The target was a DUF2513 domain-containing protein from Vibrionaceae.

Target sequence: MRNDYDYMKKILGVFLEHPLPTINWGEFVELKDFDEHKFVHHMEILIDKGLVCSIWPDSSLNFSRRHDSYTYPGSPIRLTADGHDFASELDRSETLKVITGRFKEEGLSVVIDVAKKLARSRIEKELEQLV

Starting nanobody, numbered sequentially along its chain: QVQLQESGGGLVQPGGSLRLSCAASGTIVRLSSMGWYRQAPGKERELVASITSSGKTNYAESVEGRFTISRDNVKNTLYLQMNSLKPEDTAMYYCRDYDYSSWGQGTQVTVSS

Computed backbone of the complex, before any changes:
Amino acid sequence: MRNDYDYMKKILGVFLEHPLPTINWGEFVELKDFDEHKFVHHMEILIDKGLVCSIWPDSSLNFSRRHDSYTYPGSPIRLTADGHDFASELDRSETLKVITGRFKEEGLSVVIDVAKKLARSRIEKELEQLV
Amino acid sequence: QVQLQESGGGLVQPGGSLRLSCAASGTIVRLSSMGWYRQAPGKERELVASITSSGKTNYAESVEGRFTISRDNVKNTLYLQMNSLKPEDTAMYYCRDYDYSSWGQGTQVTVSS
């Protein structure tokens, strides 16, 4: 399954719009036309890149696949600091919008690394203005 | 740890109505995100309707406007009100709890003249 950055942004939006700092897996059924294979594919990528984590220490987030459905991990989840930075840059960065829009098959590691650098650069620039 | 039991299925004529119920029981009585799925013979199980723990609902396009998902948090019971039933709605209907990873055994709905 190919990466879909617009869909990934929708997943991240569920975290950002959720009123609590942690979220249960069932909240993602609010996604329009919920496609469980697509959801698990993109969620596994977010977990592998350290953007999403379990609220339980040392807990792994593994999905069990059945014939036509998934069993989710038991732990609630949250965005990591890197996950929040990535979500912010997907929403606001014109550079990242161009990259994800034109180079839809570009490696997700590269896209995430660019997003982290853009977020860091913006914050450093803002801090310099305060001093 | 959470058990789900569907009821309310049956045989109905086209244009008719049915109300499915899904009673949740077990060691946990907290609010979960839940959904209704259906499976016709030889087809994959498909999502019909879902409701999040916060009460947000979604519907498959094929049932939107005809079906209504709801629940009673006191009774821990999920409902599916099915109106204007069509022959293509014939399937085994399953209740799912996403947060406890539980499925019910299913209730048959048959829409035939």

All structures and binding effects described here came from computation, not experiment.

The first candidate, T52→R + N58→E, was predicted to weaken affinity greatly. In the binder's CDR2, T52 had rested against target E27 and E30, while N58 hydrogen-bonded to the backbone of target V29 and E30. The variant could not be placed reliably, so its contacts were unknown. Glutamate lacks asparagine's donor group, which may have mattered, but the swaps were not separated.

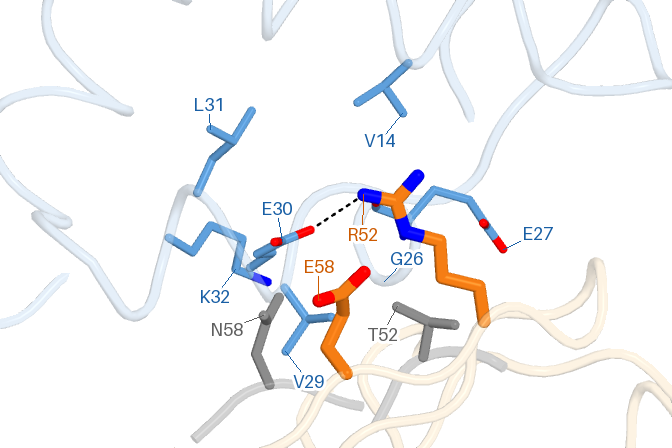
T52→R + N58→E near target E27, V29 and E30, with old side chains in gray, new ones in orange and target residues in blue. Each close-up shows one of several predicted models, with close polar atoms joined by dashes; some don't hold up in repeat predictions, and the text doesn't count them.

R96→Y was a heavy loser for predicted binding. R96, in the binder's CDR3, had formed a salt bridge with target E36 and a hydrogen bond to the backbone of target Y70. No dependable complex emerged with tyrosine, whose neutral ring presumably could not stand in for the charge pair.

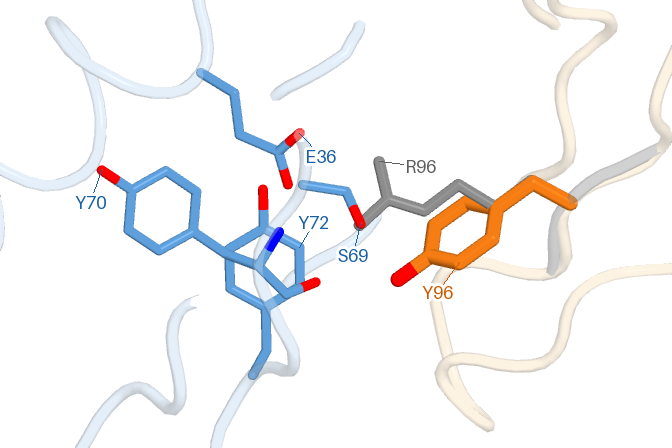
R96→Y laid onto the earlier design's pose, beside target E36, Y70 and Y72.

R96→W probably impaired binding severely, according to the calculation. Its position on the target was likewise uncertain. Tryptophan is large and can donate a hydrogen bond, so the result suggested that these properties were not enough without a positive charge facing target E36.

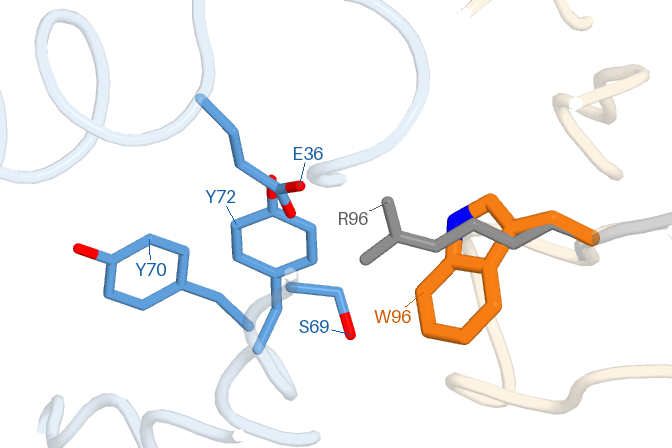
R96→W laid onto the earlier design's pose, beside target E36, Y70 and Y72.

With R96→P, modelled binding suffered badly, and no clear binding mode was found. Proline offers neither a charge for target E36 nor a donor for the target Y70 backbone, and it may also have strained the base of CDR3. The starting sequence remained the working design.

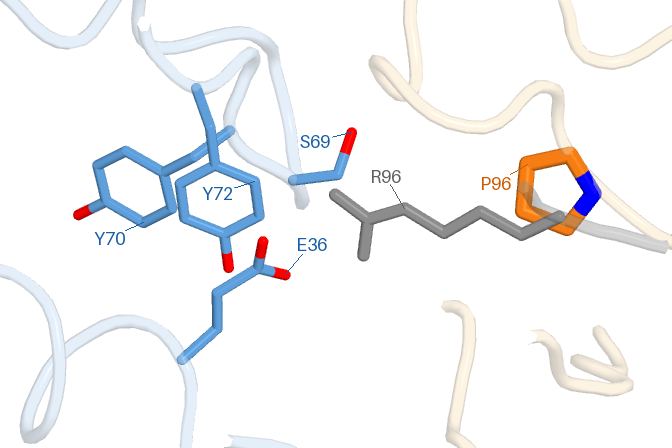
R96→P laid onto the earlier design's pose, beside target E36, Y70 and Y72.

Once S54→R was made, the binder was expected to bind better. The short serine in CDR2 had only grazed target E27, whereas arginine formed a salt bridge with it and lay against target P19. Greater reach and a complementary charge probably explained the gain. The swap entered the working design.

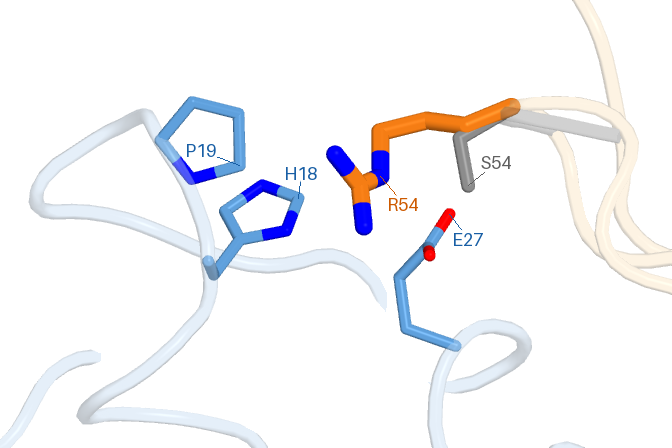
S54→R with target H18, P19 and E27.

Introducing T52→V + D99→G sharply decreased computed affinity. Binder T52 had been touching target E30, and D99 in CDR3 had hydrogen-bonded to the backbone of target G26. Valine removed a hydroxyl, while glycine removed a side chain and may have loosened the loop. The variant gave no trustworthy structure, and either swap could have been responsible.

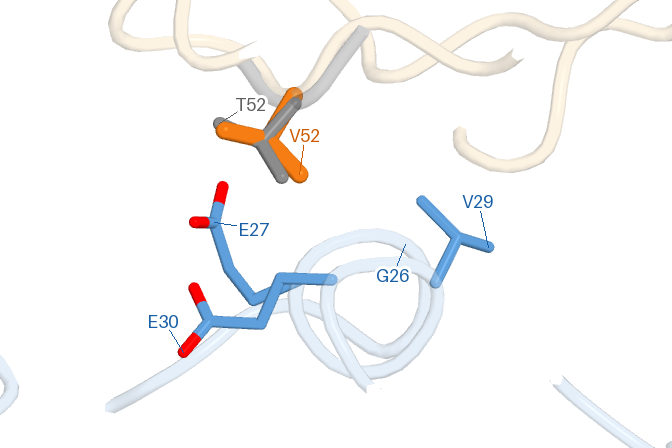
T52→V with target G26, E27, V29 and E30.

R30→Y + S101→K greatly weakened predicted affinity. R30 in the binder's CDR1 had leaned on target N24, and S101 in CDR3 on target T71. The pair removed a positive charge from one loop and added one to another, but the complex was too uncertain to show which change was poorly tolerated.

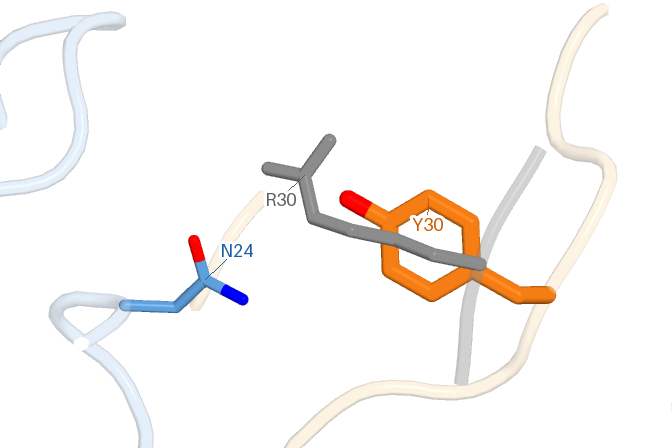
R30→Y laid onto the earlier design's pose, beside target N24.

S33→I + D99→S came out a loser for modelled binding by a wide margin. Both original binder residues had hydrogen-bonded to the backbone of target G26, with S33 in CDR1 also sitting against it. Isoleucine may have crowded this close approach, or serine may have fallen short from position 99. No reliable arrangement was available to check either idea.

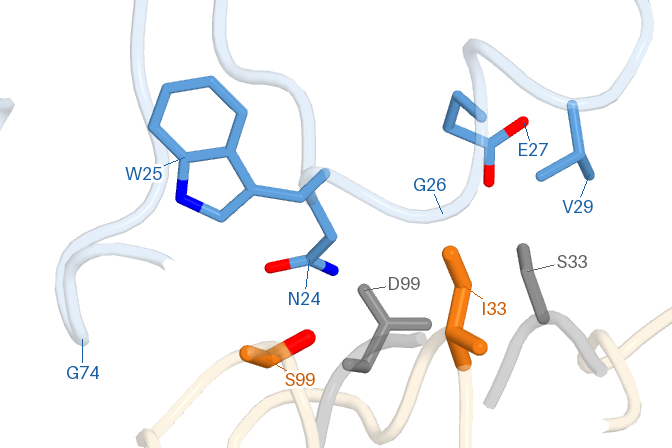
S33→I + D99→S with target N24, W25, G26 and E27.

D99→N was predicted to impair binding severely, leaving no convincing placement on the target. This candidate isolated the binder aspartate that bonded to the target G26 backbone. Asparagine is nearly the same size, so the loss suggested a need for the carboxylate, which is charged and a stronger hydrogen-bond acceptor than an amide.

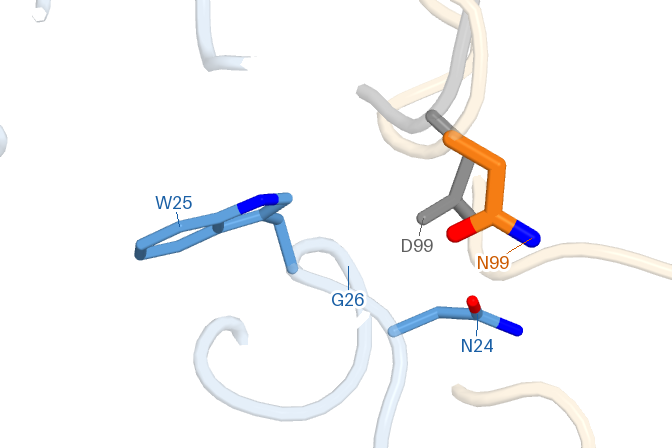
D99→N with target N24, W25 and G26.

In the case of S50→G + S101→N, computed binding improved. Binder N101 kept serine's contact with target T71 and added a hydrogen bond to the backbone of target Y72, while G50 in CDR2 gave up most of the contact with target V29. Elsewhere, binder S33, Q39 and E44 gained hydrogen bonds to target E27, D68 and H37, respectively. Binder R45 lost its salt bridge to target D68, and binder N58 and D99 lost their bonds to the target backbone at E30 and G26.

The longer reach of asparagine was a plausible benefit, but neither swap could be credited alone. The gain also suggested that the bond to target G26 was not the whole reason binder D99 mattered. Both swaps were carried forward.

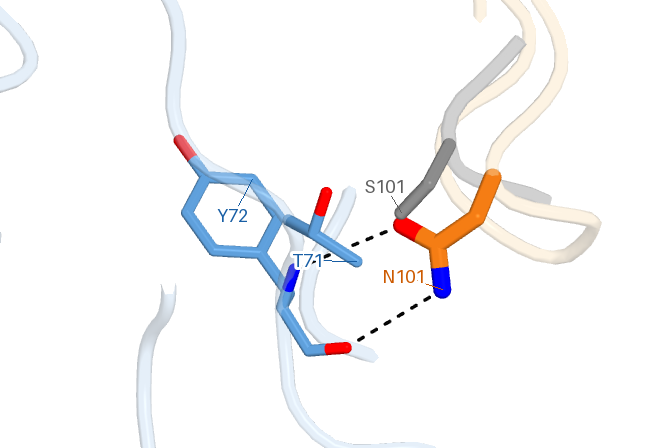
S101→N with target T71 and Y72.

With R96→G in place, the binder was expected to bind far worse. Glycine made no lasting contact, forfeiting the links to target E36 and Y70, and binder W103 came away from target S69. Binder N58, Y59 and Y98 gained contacts with target E30, K32 and F34, respectively, but these apparently could not make up for the arginine.

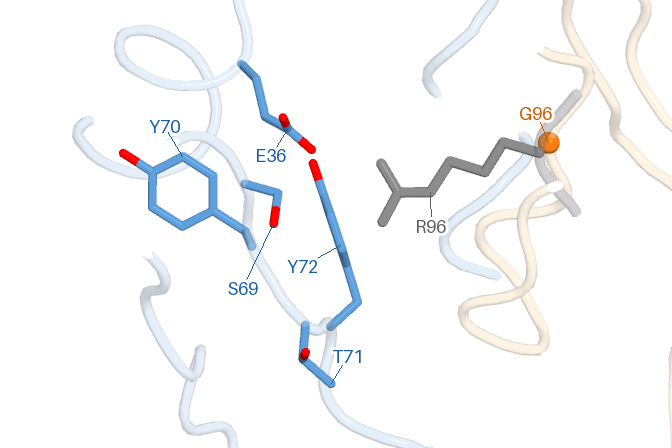
R96→G with target E36, S69, Y70 and Y72.

Introducing Y98→I greatly increased predicted affinity. This CDR3 position touched target G26, V29 and Y72 both before and after, so its partners alone did not explain the gain. The smaller, branched side chain may have let the surfaces settle together. In keeping with that idea, binder D99 regained its bond to target G26, binder R45 formed a backbone-to-backbone hydrogen bond with target D68, and binder W103 met target H67, although binder S33 lost its bond to target E27. The swap joined the working design.

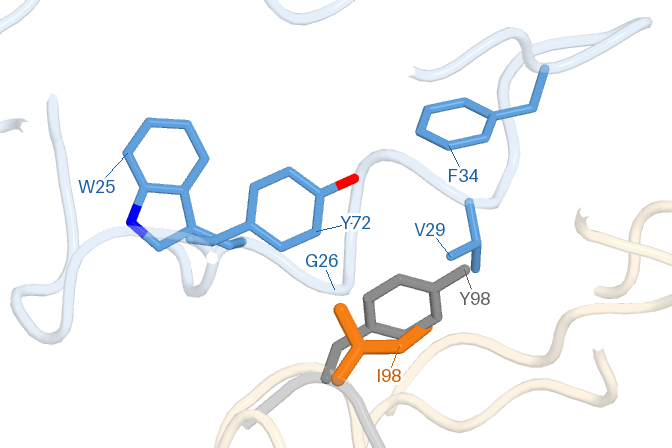
Y98→I with target G26, V29, F34 and Y72.

M34→L left computed affinity about where it was. Neither side chain at this CDR1 position made a persistent target contact, and exchanging similar hydrophobic residues appeared harmless. The swap was not kept.

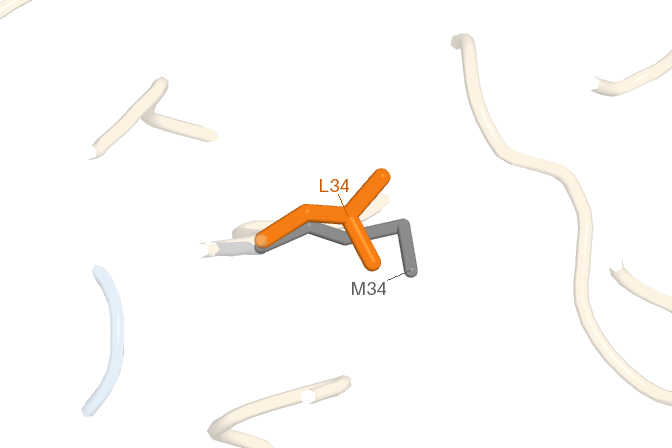
M34→L, with no target residue close enough to be drawn.

V29→I was essentially neutral for predicted binding. The binder's V29, in CDR1, had no stable contact with the target, and a slightly larger side chain did not create one. The working design retained valine.

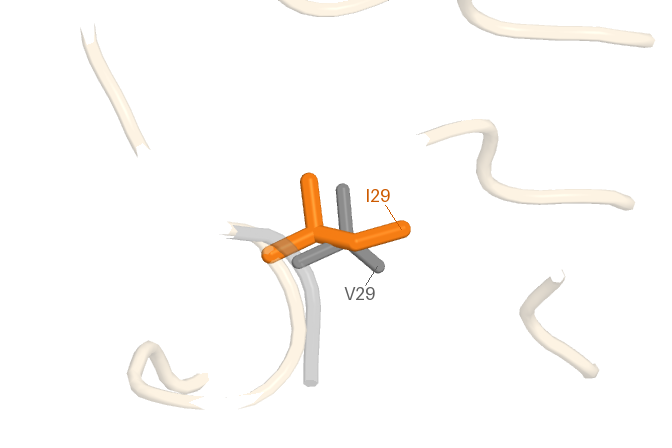
Binder V29→I, with no target residue close enough to be drawn.

S33→T + R54→H probably impaired binding badly, to judge by the model. In the working design, binder R54 formed salt bridges with target E27 and E30, hydrogen-bonded to target H18, and lay along H18 and P19. The shorter, mostly neutral histidine only brushed target H18 and E27. Binder T33 kept the contact with target G26 and added target V29, which binder I98 no longer touched. Losing the arginine seemed the likelier cause, though threonine may have contributed.

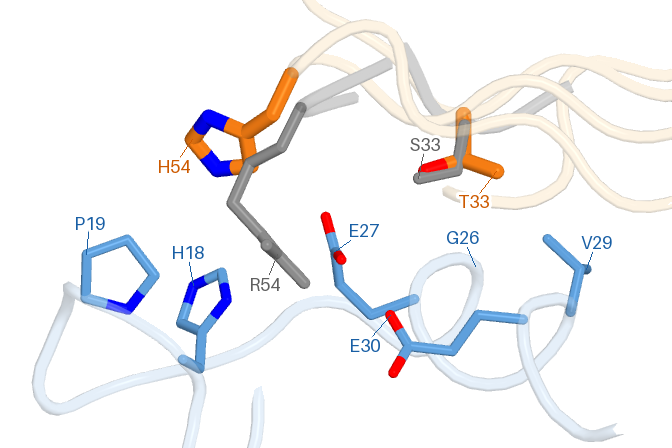
S33→T + R54→H with target H18, P19, G26, E27, V29 and E30.

As for R54→E, predicted binding suffered greatly. The arginine's contacts disappeared, and a negative charge now sat near target E27. A like-charge approach between binder E61 and target D33 also vanished, without rescuing the design. This single swap supported the inference that position 54 needed a long, positive side chain.

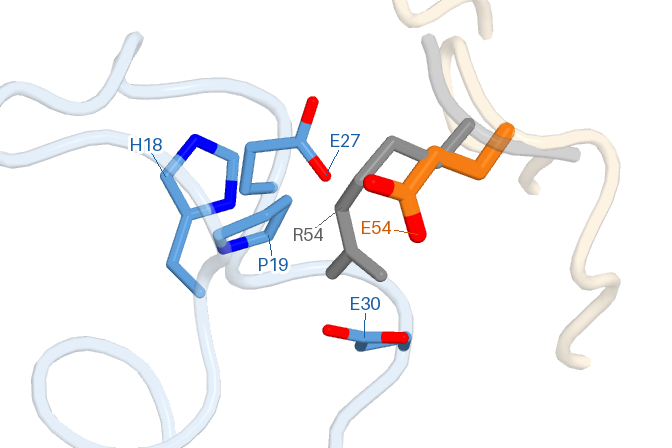
R54→E with target H18, P19, E27 and E30.

After I28→D + M34→L, the binder was expected to bind about equally well. Neither CDR1 position engaged the target consistently before or after, which probably explained why even a new charge had so little effect. The pair was not carried forward.

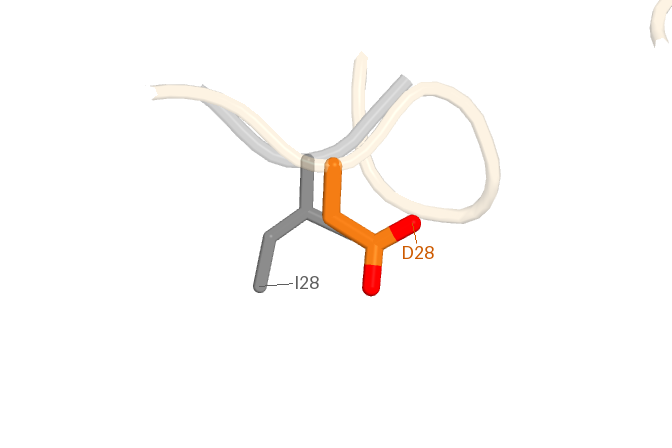
I28→D, with no target residue close enough to be drawn.

Introducing N58→F + R96→S steeply decreased modelled affinity, and no credible complex was obtained. Binder N58 had touched target E30 and hydrogen-bonded to the backbone of target V29 and L31, bonds that a phenyl ring cannot make. Serine lacked the charge and reach with which binder R96 engaged target E36, Y70 and Y72. Earlier candidates made the loss of R96 a likely cause, leaving the effect of F58 unresolved.

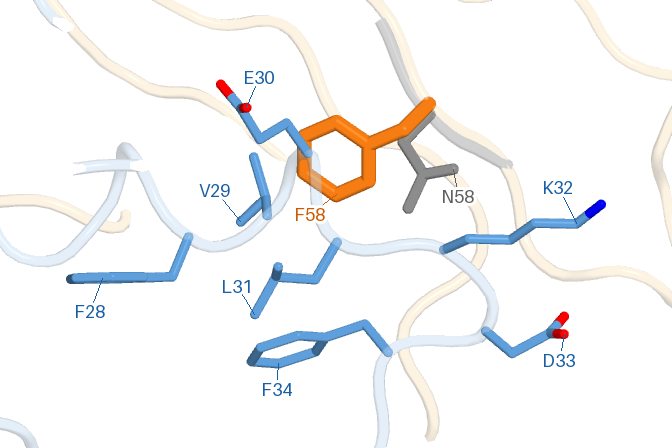
N58→F laid onto the earlier design's pose, beside target V29, E30 and L31.

The best design overall carried S50→G + S54→R + Y98→I + S101→N. It had a confidently modelled interface and was predicted to bind far better than the starting nanobody.

Final sequence: QVQLQESGGGLVQPGGSLRLSCAASGTIVRLSSMGWYRQAPGKERELVAGITSRGKTNYAESVEGRFTISRDNVKNTLYLQMNSLKPEDTAMYYCRDIDYNSWGQGTQVTVSS

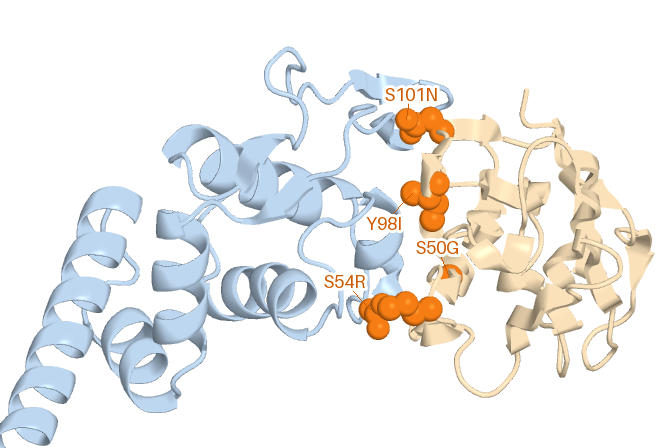
The whole final complex, with the target in pale blue, the binder in pale orange and the side chains that differ from the start as orange spheres.

The predictions favored long, positive side chains facing the target's glutamates: binder R96 against target E36, and binder R54 against target E27 and E30. In CDR3 they preferred compact, hydrophobic isoleucine to tyrosine at 98, against target G26, V29 and Y72, with aspartate retained at 99. Asparagine at 101, bonded to the target backbone, was favored together with glycine at 50. Binder S33, T52, S53, K56 and N58 also lined the interface, as did framework Q39, E44, R45, L47 and W103, although none was tested alone.

The predictions argued against aromatic, small or rigid replacements at binder position 96, an acid at 54, and even the closely related amide at 99. Paired swaps involving 30, 33, 52 or 58 also fared poorly, while those at 28, 29 and 34, which made no lasting target contact, offered no expected gain.